Designing an antibody Fv against a CpXC domain-containing protein

The target was a CpXC domain-containing protein, or possibly one domain of it.

Target sequence: MIPFENTWPYERIGQDVYVTSCPFCHAANVLLPLKLKDLSELREGVKKLLVFPCCRNKETLVDADQDYLLAGRPLRRYGKE

Starting Fv: VH: QVQLQESGPGLVKPSETLSLTCTVSGFSVSSSAWHWVRQAPGKGLEWLGVILRDEDTDYNTPFTSRLTISVDTSKNQFSLKLSSVTAADTAVYYCARNYNFVIYHWGQGTLVTVSS VL: EIVLTQSPDFQSVTPKEKVTITCRASQSIGIFLHWYQQKPDQSPKLLIKHASTLLSGIPSRFSGSGSGTDFTLTINSLEAEDAATYYCQQDYTALITFGQGTKLEIK

The two are predicted to dock like this:
Amino acid sequence: MIPFENTWPYERIGQDVYVTSCPFCHAANVLLPLKLKDLSELREGVKKLLVFPCCRNKETLVDADQDYLLAGRPLRRYGKE
Amino acid sequence: QVQLQESGPGLVKPSETLSLTCTVSGFSVSSSAWHWVRQAPGKGLEWLGVILRDEDTDYNTPFTSRLTISVDTSKNQFSLKLSSVTAADTAVYYCARNYNFVIYHWGQGTLVTVSS
Amino acid sequence: EIVLTQSPDFQSVTPKEKVTITCRASQSIGIFLHWYQQKPDQSPKLLIKHASTLLSGIPSRFSGSGSGTDFTLTINSLEAEDAATYYCQQDYTALITFGQGTKLEIK
Repeated sequence: MIPFENTWPYERIGQDVYVTSCPFCHAANVLLPLKLKDLSELREGVKKLLVFPCCRNKETLVDADQDYLLAGRPLRRYGKE
Repeated sequence: QVQLQESGPGLVKPSETLSLTCTVSGFSVSSSAWHWVRQAPGKGLEWLGVILRDEDTDYNTPFTSRLTISVDTSKNQFSLKLSSVTAADTAVYYCARNYNFVIYHWGQGTLVTVSS
Repeated sequence: EIVLTQSPDFQSVTPKEKVTITCRASQSIGIFLHWYQQKPDQSPKLLIKHASTLLSGIPSRFSGSGSGTDFTLTINSLEAEDAATYYCQQDYTALITFGQGTKLEIK
């Protein structure tokens, strides 16, 4: 079972990949530096280093499905910050 | 308004450590990411590195063994140390703030000369 | 490392003419390309972020376009104060890079 804490929801609009909220700084509607090809490569087991442009925090992605990016460590925090 | 001011020695001897401080006014140093960028005389801009809100750092590849960026929240400052300098490290050094997803606010820059 | 190559390195231009500066990335960077202006003895100043978004207070004669690998900065009707060096910069990866610069000089 993939840990829910290691997942983060993303949206696709055309060729663009967004998150509605940054898991680190909570900035809204962040365009990610990812291509649709990167999502395909993640599903094939190619790891990708993602930099969140809002805060420059980075995370290694290890997989992706239709709804979630999967990281190698927890992305979710208890409560609000 | 956010203001950044570089300070430190203008002359550094070869093989020694270049040490600069950026004093931040109008905003907390702990609330942004902060960059160092340099420019050798007559040359282009060269990104050195960034320190994040959680104090994690990213350094440009040629500098990974010589560069340290750190923050001092009690003084509202962040700093650069570049070890084992040579004449090639002579440059104007800028500190800068990441704001609205980009490198946005810049200090005035300070010239550091590496010479015997 | 993503290399940004600007063209031309140098251009001498008559006032009121249109100026075009290009930036080519060694791999696709989406719209994660920004343009700076640097006048002599001054700090760089951000003009355009994310390829085409003009910053507040920047004259409307400046515009940017492109995505992926090919990007353009355009100055419509050049003015004397636009004499400067222009840099493109990418932040698509953790390793930030600048182009080598394009110096504009007024005839």

The site included a largely hydrophobic loop from Val30 to Lys35 and a stretch running from Pro53, Cys54 and Cys55 into a strand bearing Arg56, Asn57 and Lys58. Below, antibody residues are marked heavy or light, and all others belong to the target. Numbering is sequential along each chain, with no antibody scheme applied. Every structure and every gain, loss or tie was computed rather than measured. A script made each mutant from the best design so far, called the parent.

Mutant 1 combined heavy D56S with light Y92M/I96W. Heavy Asp56 had formed a salt bridge with Lys58, light Tyr92 had lain against Pro33 and hydrogen-bonded to its backbone, and light Ile96 had touched Arg56. Predicted affinity fell sharply relative to the parent. No reliable binding pose emerged, so the loss could not be traced to any one change.

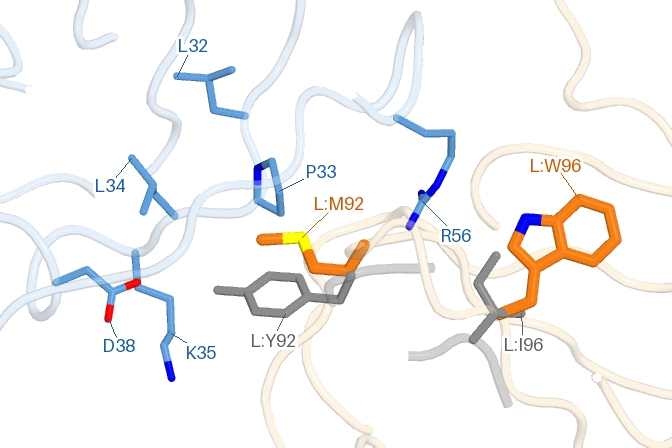
Light Y92M/I96W overlaid on the parent's pose near Pro33 and Arg56, with old side chains gray, new ones orange and target residues blue. Each close-up shows one of several predicted models, with close polar atoms joined by dashes; some don't hold up in repeat predictions, and the text doesn't count them.

Mutant 2 carried heavy L52S in CDR-H2, where the leucine had rested against Arg56 and Asn57. The change improved computed affinity, and this mutant became the parent. The serine kept both neighbors and hydrogen-bonded to Asn57. Heavy Ala33 and Val50 now reached Arg56, and heavy Arg53 reached Cys25, although the light chain lost some contacts. A small polar residue probably let the heavy chain settle closer to this polar strand.

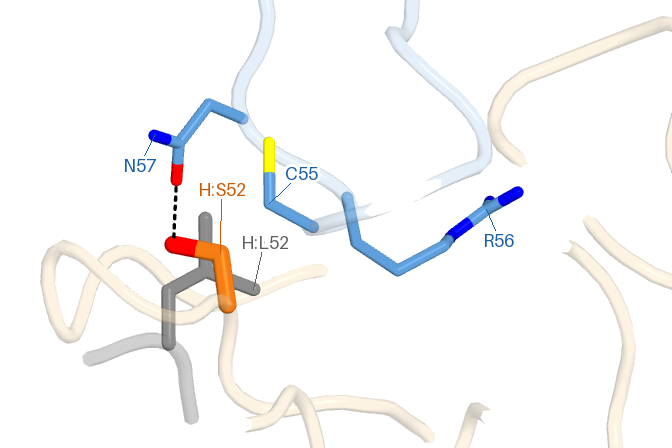
Heavy L52S beside Cys55, Arg56 and Asn57.

Mutant 3 paired heavy F101S in CDR-H3 with light Y92F in CDR-L3. Heavy Phe101 had covered Val30, Pro53 and Cys54, while light Tyr92 had touched Pro33 and Lys35 and hydrogen-bonded to Asp38. The mutant was predicted to be the stronger binder and replaced the parent. Heavy Ser101 touched only Pro53, light Phe92 lay along Pro33, Leu34 and Lys35, and heavy Ser52 lost its packing against Asn57. Phenylalanine may have suited the hydrophobic loop better, but neither change was tested alone.

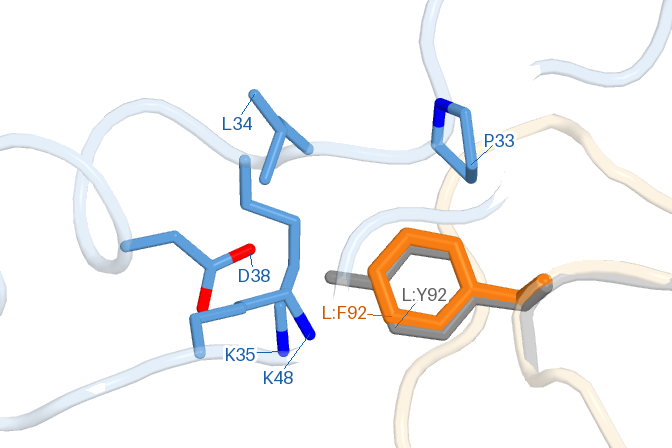
Light Y92F beside Pro33, Leu34, Lys35 and Asp38.

Mutant 4 carried heavy N98S in CDR-H3. The asparagine had hydrogen-bonded to the backbone of Pro53 and leaned on Arg56. Modelled affinity dropped steeply, and the complex could not be placed with confidence. Serine can also donate a hydrogen bond, but was probably too short to reach the same backbone.

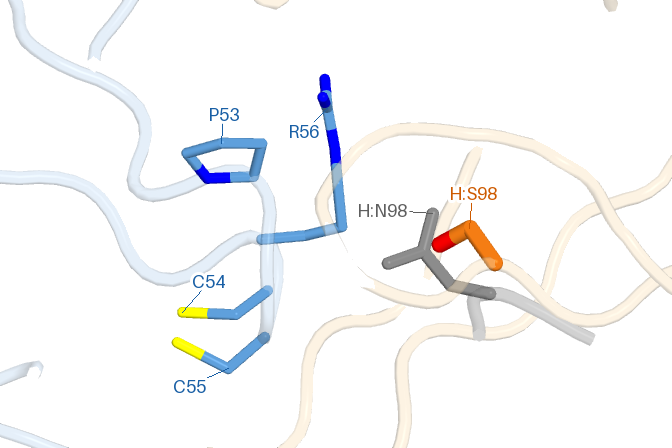
Heavy N98S overlaid on the parent's pose near Pro53 and Arg56.

Mutant 5 carried light F32L/D91W. Light Phe32, in CDR-L1, had spanned Leu31, Leu32 and Pro33, whereas light Asp91 had only grazed Pro33 and Arg56. Together the changes badly compromised predicted affinity and left no dependable pose. Losing the flat ring against the loop, crowding the interface with tryptophan, or both could have been responsible.

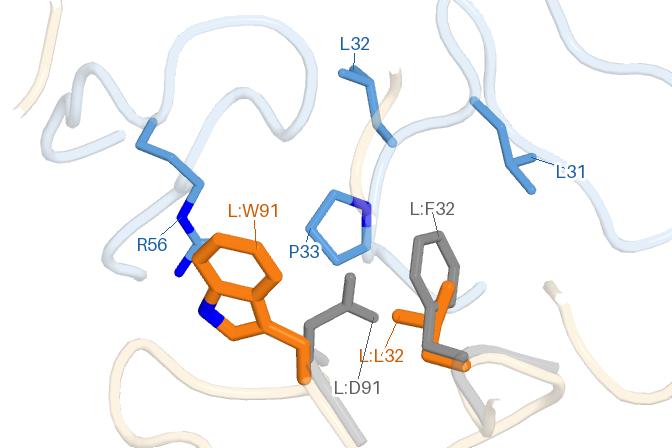
Light F32L/D91W overlaid on the parent's pose near Leu31, Leu32, Pro33 and Arg56.

Mutant 6 combined heavy D58N with light F92Y/A94S. Heavy Asp58 had formed a salt bridge with Lys58, light Phe92 had lined Pro33 through Lys35, and light Ala94 had brushed Val51 and Arg56. The mutant was the weaker binder in the prediction, and it docked differently. Heavy Asn58 had no steady partner, light Tyr92 met Arg76, Tyr78 and the backbone of Arg77, and light Ser94 met Phe4. Removing a charge may have helped release the earlier pose.

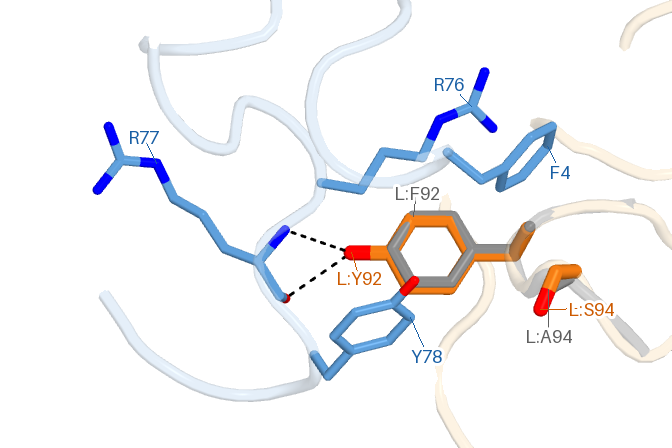
Light F92Y/A94S near Phe4, Arg76, Arg77 and Tyr78, with the parent overlaid on the mutant's pose.

Mutant 7 combined heavy S52Y/N98W with light D91Y. Heavy Ser52 and Asn98 had both touched Arg56, the latter also bonding to the Pro53 backbone, and light Asp91 had skimmed Pro33 and Arg56. Computed affinity fell far below the parent's, with no trustworthy pose. Three aromatic side chains probably overfilled the space around Arg56, though losing heavy Asn98 might have been enough.

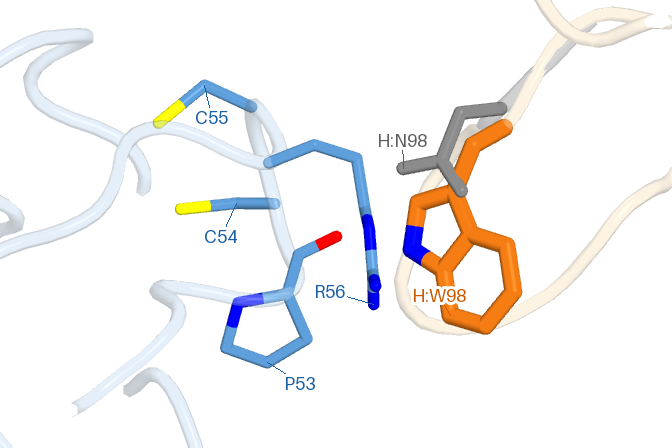
Heavy N98W overlaid on the parent's pose near Pro53, Cys54, Cys55 and Arg56.

Mutant 8 combined heavy S52F/D54S with light I31L. Heavy Ser52 had contacted Arg56, heavy Asp54 had touched and hydrogen-bonded to Asn57, and light Ile31 had rested on Leu31. The changes reduced expected affinity. The antibody shifted, placing heavy Phe52 on Phe4, heavy Ser54 on Met1, and light Leu31 on Thr20 and Ser21. Bulk at heavy position 52 was a plausible cause, but was not isolated.

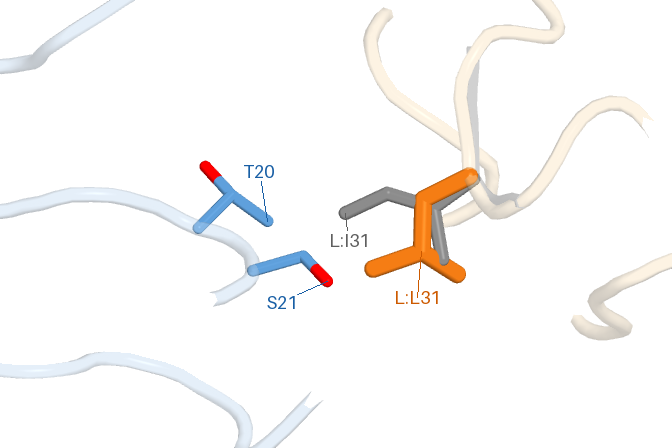
Light I31L near Thr20 and Ser21, with the parent overlaid on the mutant's pose.

Mutant 9 carried heavy S52L/S101N, replacing serines that had touched Arg56 and Pro53, respectively. It was predicted to bind much more weakly than the parent. Heavy Leu52 contacted Arg56 and Asn57, and heavy Asn101 touched Pro53 and Cys54 and bonded to the latter's backbone. However, heavy Val50 left Arg56, and heavy Arg53 lost its backbone pairing with Cys55. The restored leucine may have held CDR-H2 away from the target, consistent with mutant 2.

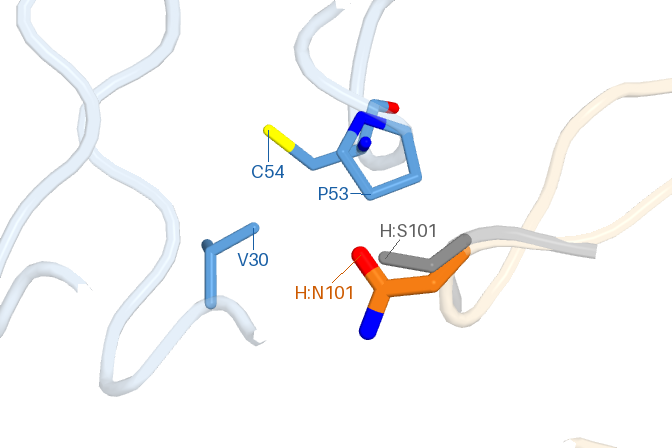
Heavy S101N beside Val30, Pro53 and Cys54.

Mutant 10 carried heavy Y104L, at a CDR-H3 position with no steady target contact. Predicted affinity stayed about level, and the parent was kept. Leucine found no partner either, which likely explained the tie.

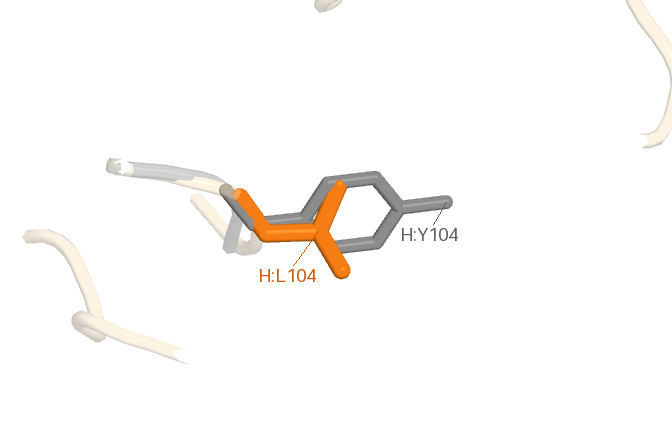
Heavy Y104L, with no target residue close enough to draw.

Mutant 11 paired heavy D56T with light D91A. Heavy Asp56 had formed a salt bridge with Lys58, and light Asp91 had lightly touched Pro33 and Arg56. The pair compromised modelled affinity. Heavy Thr56 scarcely reached Lys58, and light Ala91 only grazed Pro33. New hydrogen bonds from heavy Ser101 to Pro53 and Arg56, and from light Ala94 to Arg56, apparently could not offset removing two acids near basic residues.

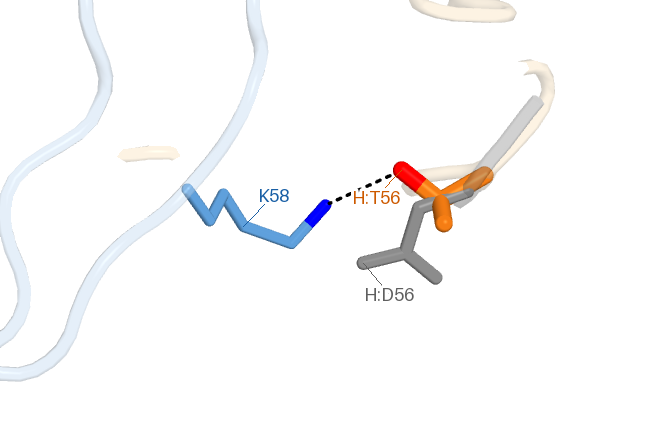
Heavy D56T beside Lys58.

Mutant 12 carried heavy R53S/E55G/N100D. Heavy Arg53 had lain against Cys25 and Cys55, pairing backbone to backbone with the latter, while the other two residues had no steady contacts. The mutant was computed to be the stronger binder and became the parent. Heavy Ser53 kept the backbone pairing and hydrogen-bonded to Asn57. Heavy Ser52 and Asp54 also gained contacts with Asn57, and heavy Ala33 reached Cys55. A closer fit around Asn57 probably helped. Heavy Gly55 and Asp100 had no steady partners, but could have acted through loop shape or charge.

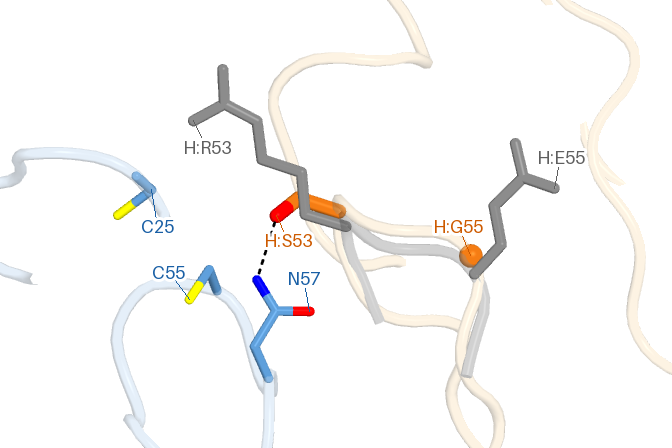
Heavy R53S/E55G near Cys25, Cys55 and Asn57.

Mutant 13 carried light G30S in CDR-L1, where the glycine had made no lasting contact. Expected affinity was essentially unchanged, so the parent stayed. The serine merely brushed Lys35, probably too lightly to matter.

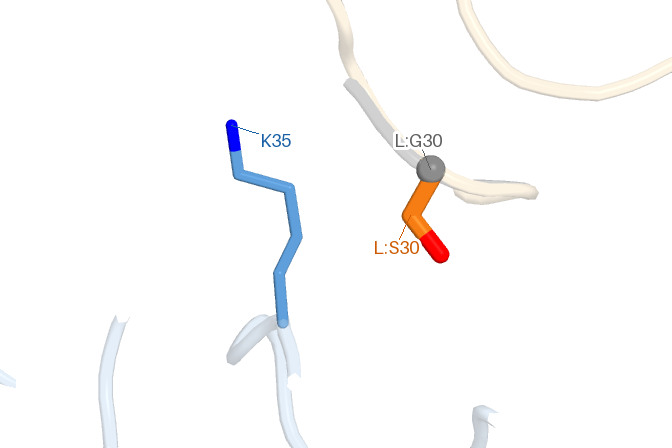
Light G30S near Lys35.

Mutant 14 paired heavy S53H with light F92E. Heavy Ser53 had bonded to Cys55 and Asn57, and light Phe92 had covered Pro33 through Lys35. The changes lowered predicted affinity. Heavy His53 touched Cys25 and Cys55 and kept the backbone pairing, but lost the bond to Asn57. Light Glu92 formed a salt bridge with Lys35 yet sat near the like-charged Asp38. That bridge may not have repaid the repulsion and the lost contacts.

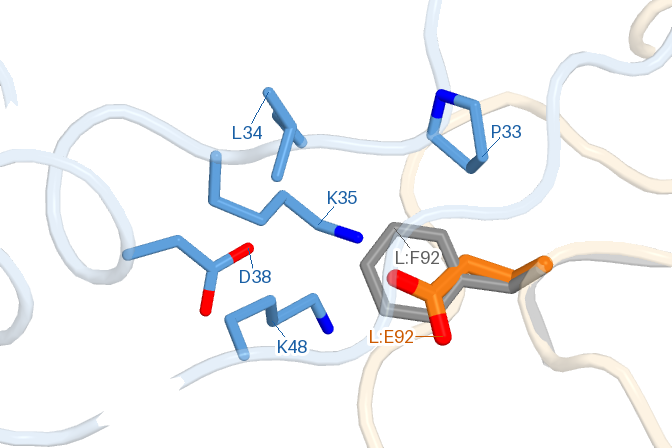
Light F92E beside Pro33, Leu34, Lys35 and Asp38.

Mutant 15 repeated heavy Y104L in the newer parent, where the tyrosine still lacked a steady contact. It was predicted to be neither clearly stronger nor weaker, and was not kept. Leucine again made no steady contact, suggesting that this position lay outside the interface.

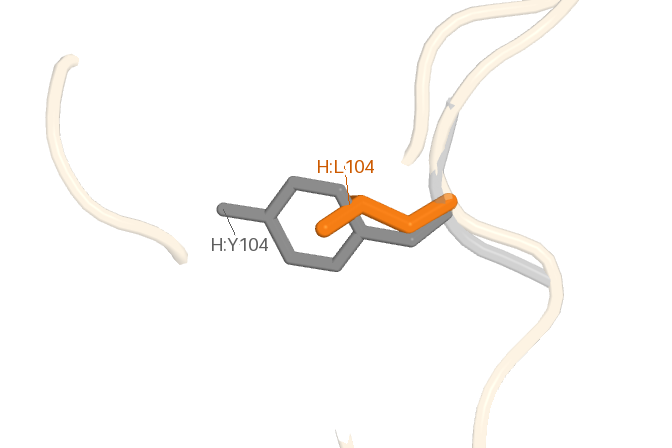
Heavy Y104L, with no target residue within drawing range.

Mutant 16 combined heavy N98W/S101L with light S28E. Heavy Asn98 had bonded to the backbones of Pro53 and Cys54 and touched Arg56. Heavy Ser101 had touched Pro53 and bonded to the Cys54 backbone, and light Ser28 had grazed Lys35. Computed affinity fell sharply, and no convincing pose was found. Replacing compact backbone partners with bulky hydrophobic residues was the likeliest cause.

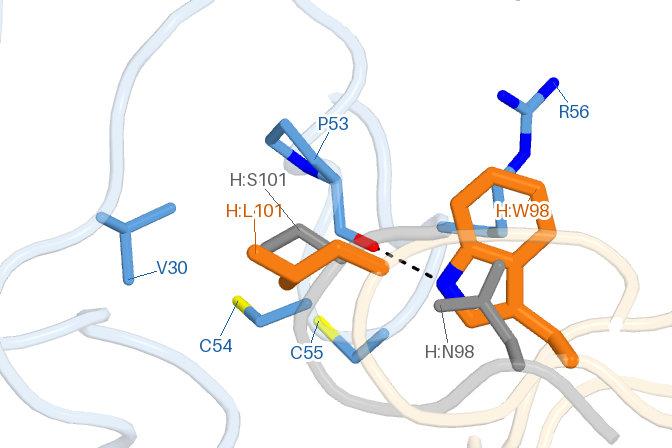
Heavy N98W/S101L overlaid on the parent's pose near Val30, Pro53, Cys54 and Arg56.

The best design was mutant 12, carrying heavy L52S/R53S/E55G/N100D/F101S and light Y92F. It was predicted to bind far better than the starting Fv, with a confidently modelled interface.

Final Fv: VH: QVQLQESGPGLVKPSETLSLTCTVSGFSVSSSAWHWVRQAPGKGLEWLGVISSDGDTDYNTPFTSRLTISVDTSKNQFSLKLSSVTAADTAVYYCARNYDSVIYHWGQGTLVTVSS VL: EIVLTQSPDFQSVTPKEKVTITCRASQSIGIFLHWYQQKPDQSPKLLIKHASTLLSGIPSRFSGSGSGTDFTLTINSLEAEDAATYYCQQDFTALITFGQGTKLEIK

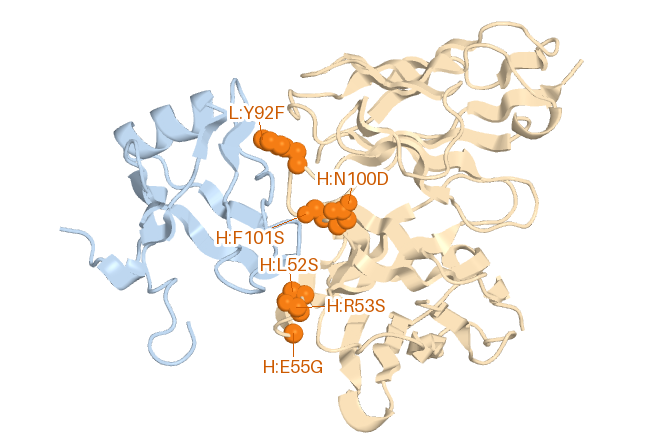
The final complex, with the target pale blue, the antibody pale orange and side chains that differ from the start as orange spheres.

Against this target, the predictions favored compact polar residues facing Pro53 through Asn57: serines at heavy positions 52, 53 and 101, and asparagine at heavy 98. Single changes supported heavy Ser52 and Asn98 directly, while the other preferences rested on combined changes and modelled contacts. The favored interface set heavy Asp56 and Asp58 against Lys58, and heavy Asp54 against Asn57 and Arg77, with heavy Ala33, heavy Val50 and light Ile96 around Arg56. Along Leu31 through Lys35, it used hydrophobic packing from light Ile31, Phe32 and Phe92. The predictions argued against replacing heavy Asn98, adding bulk at heavy 52 or light 91, removing the acids facing Lys58, and placing an acid at light 92 beside Asp38.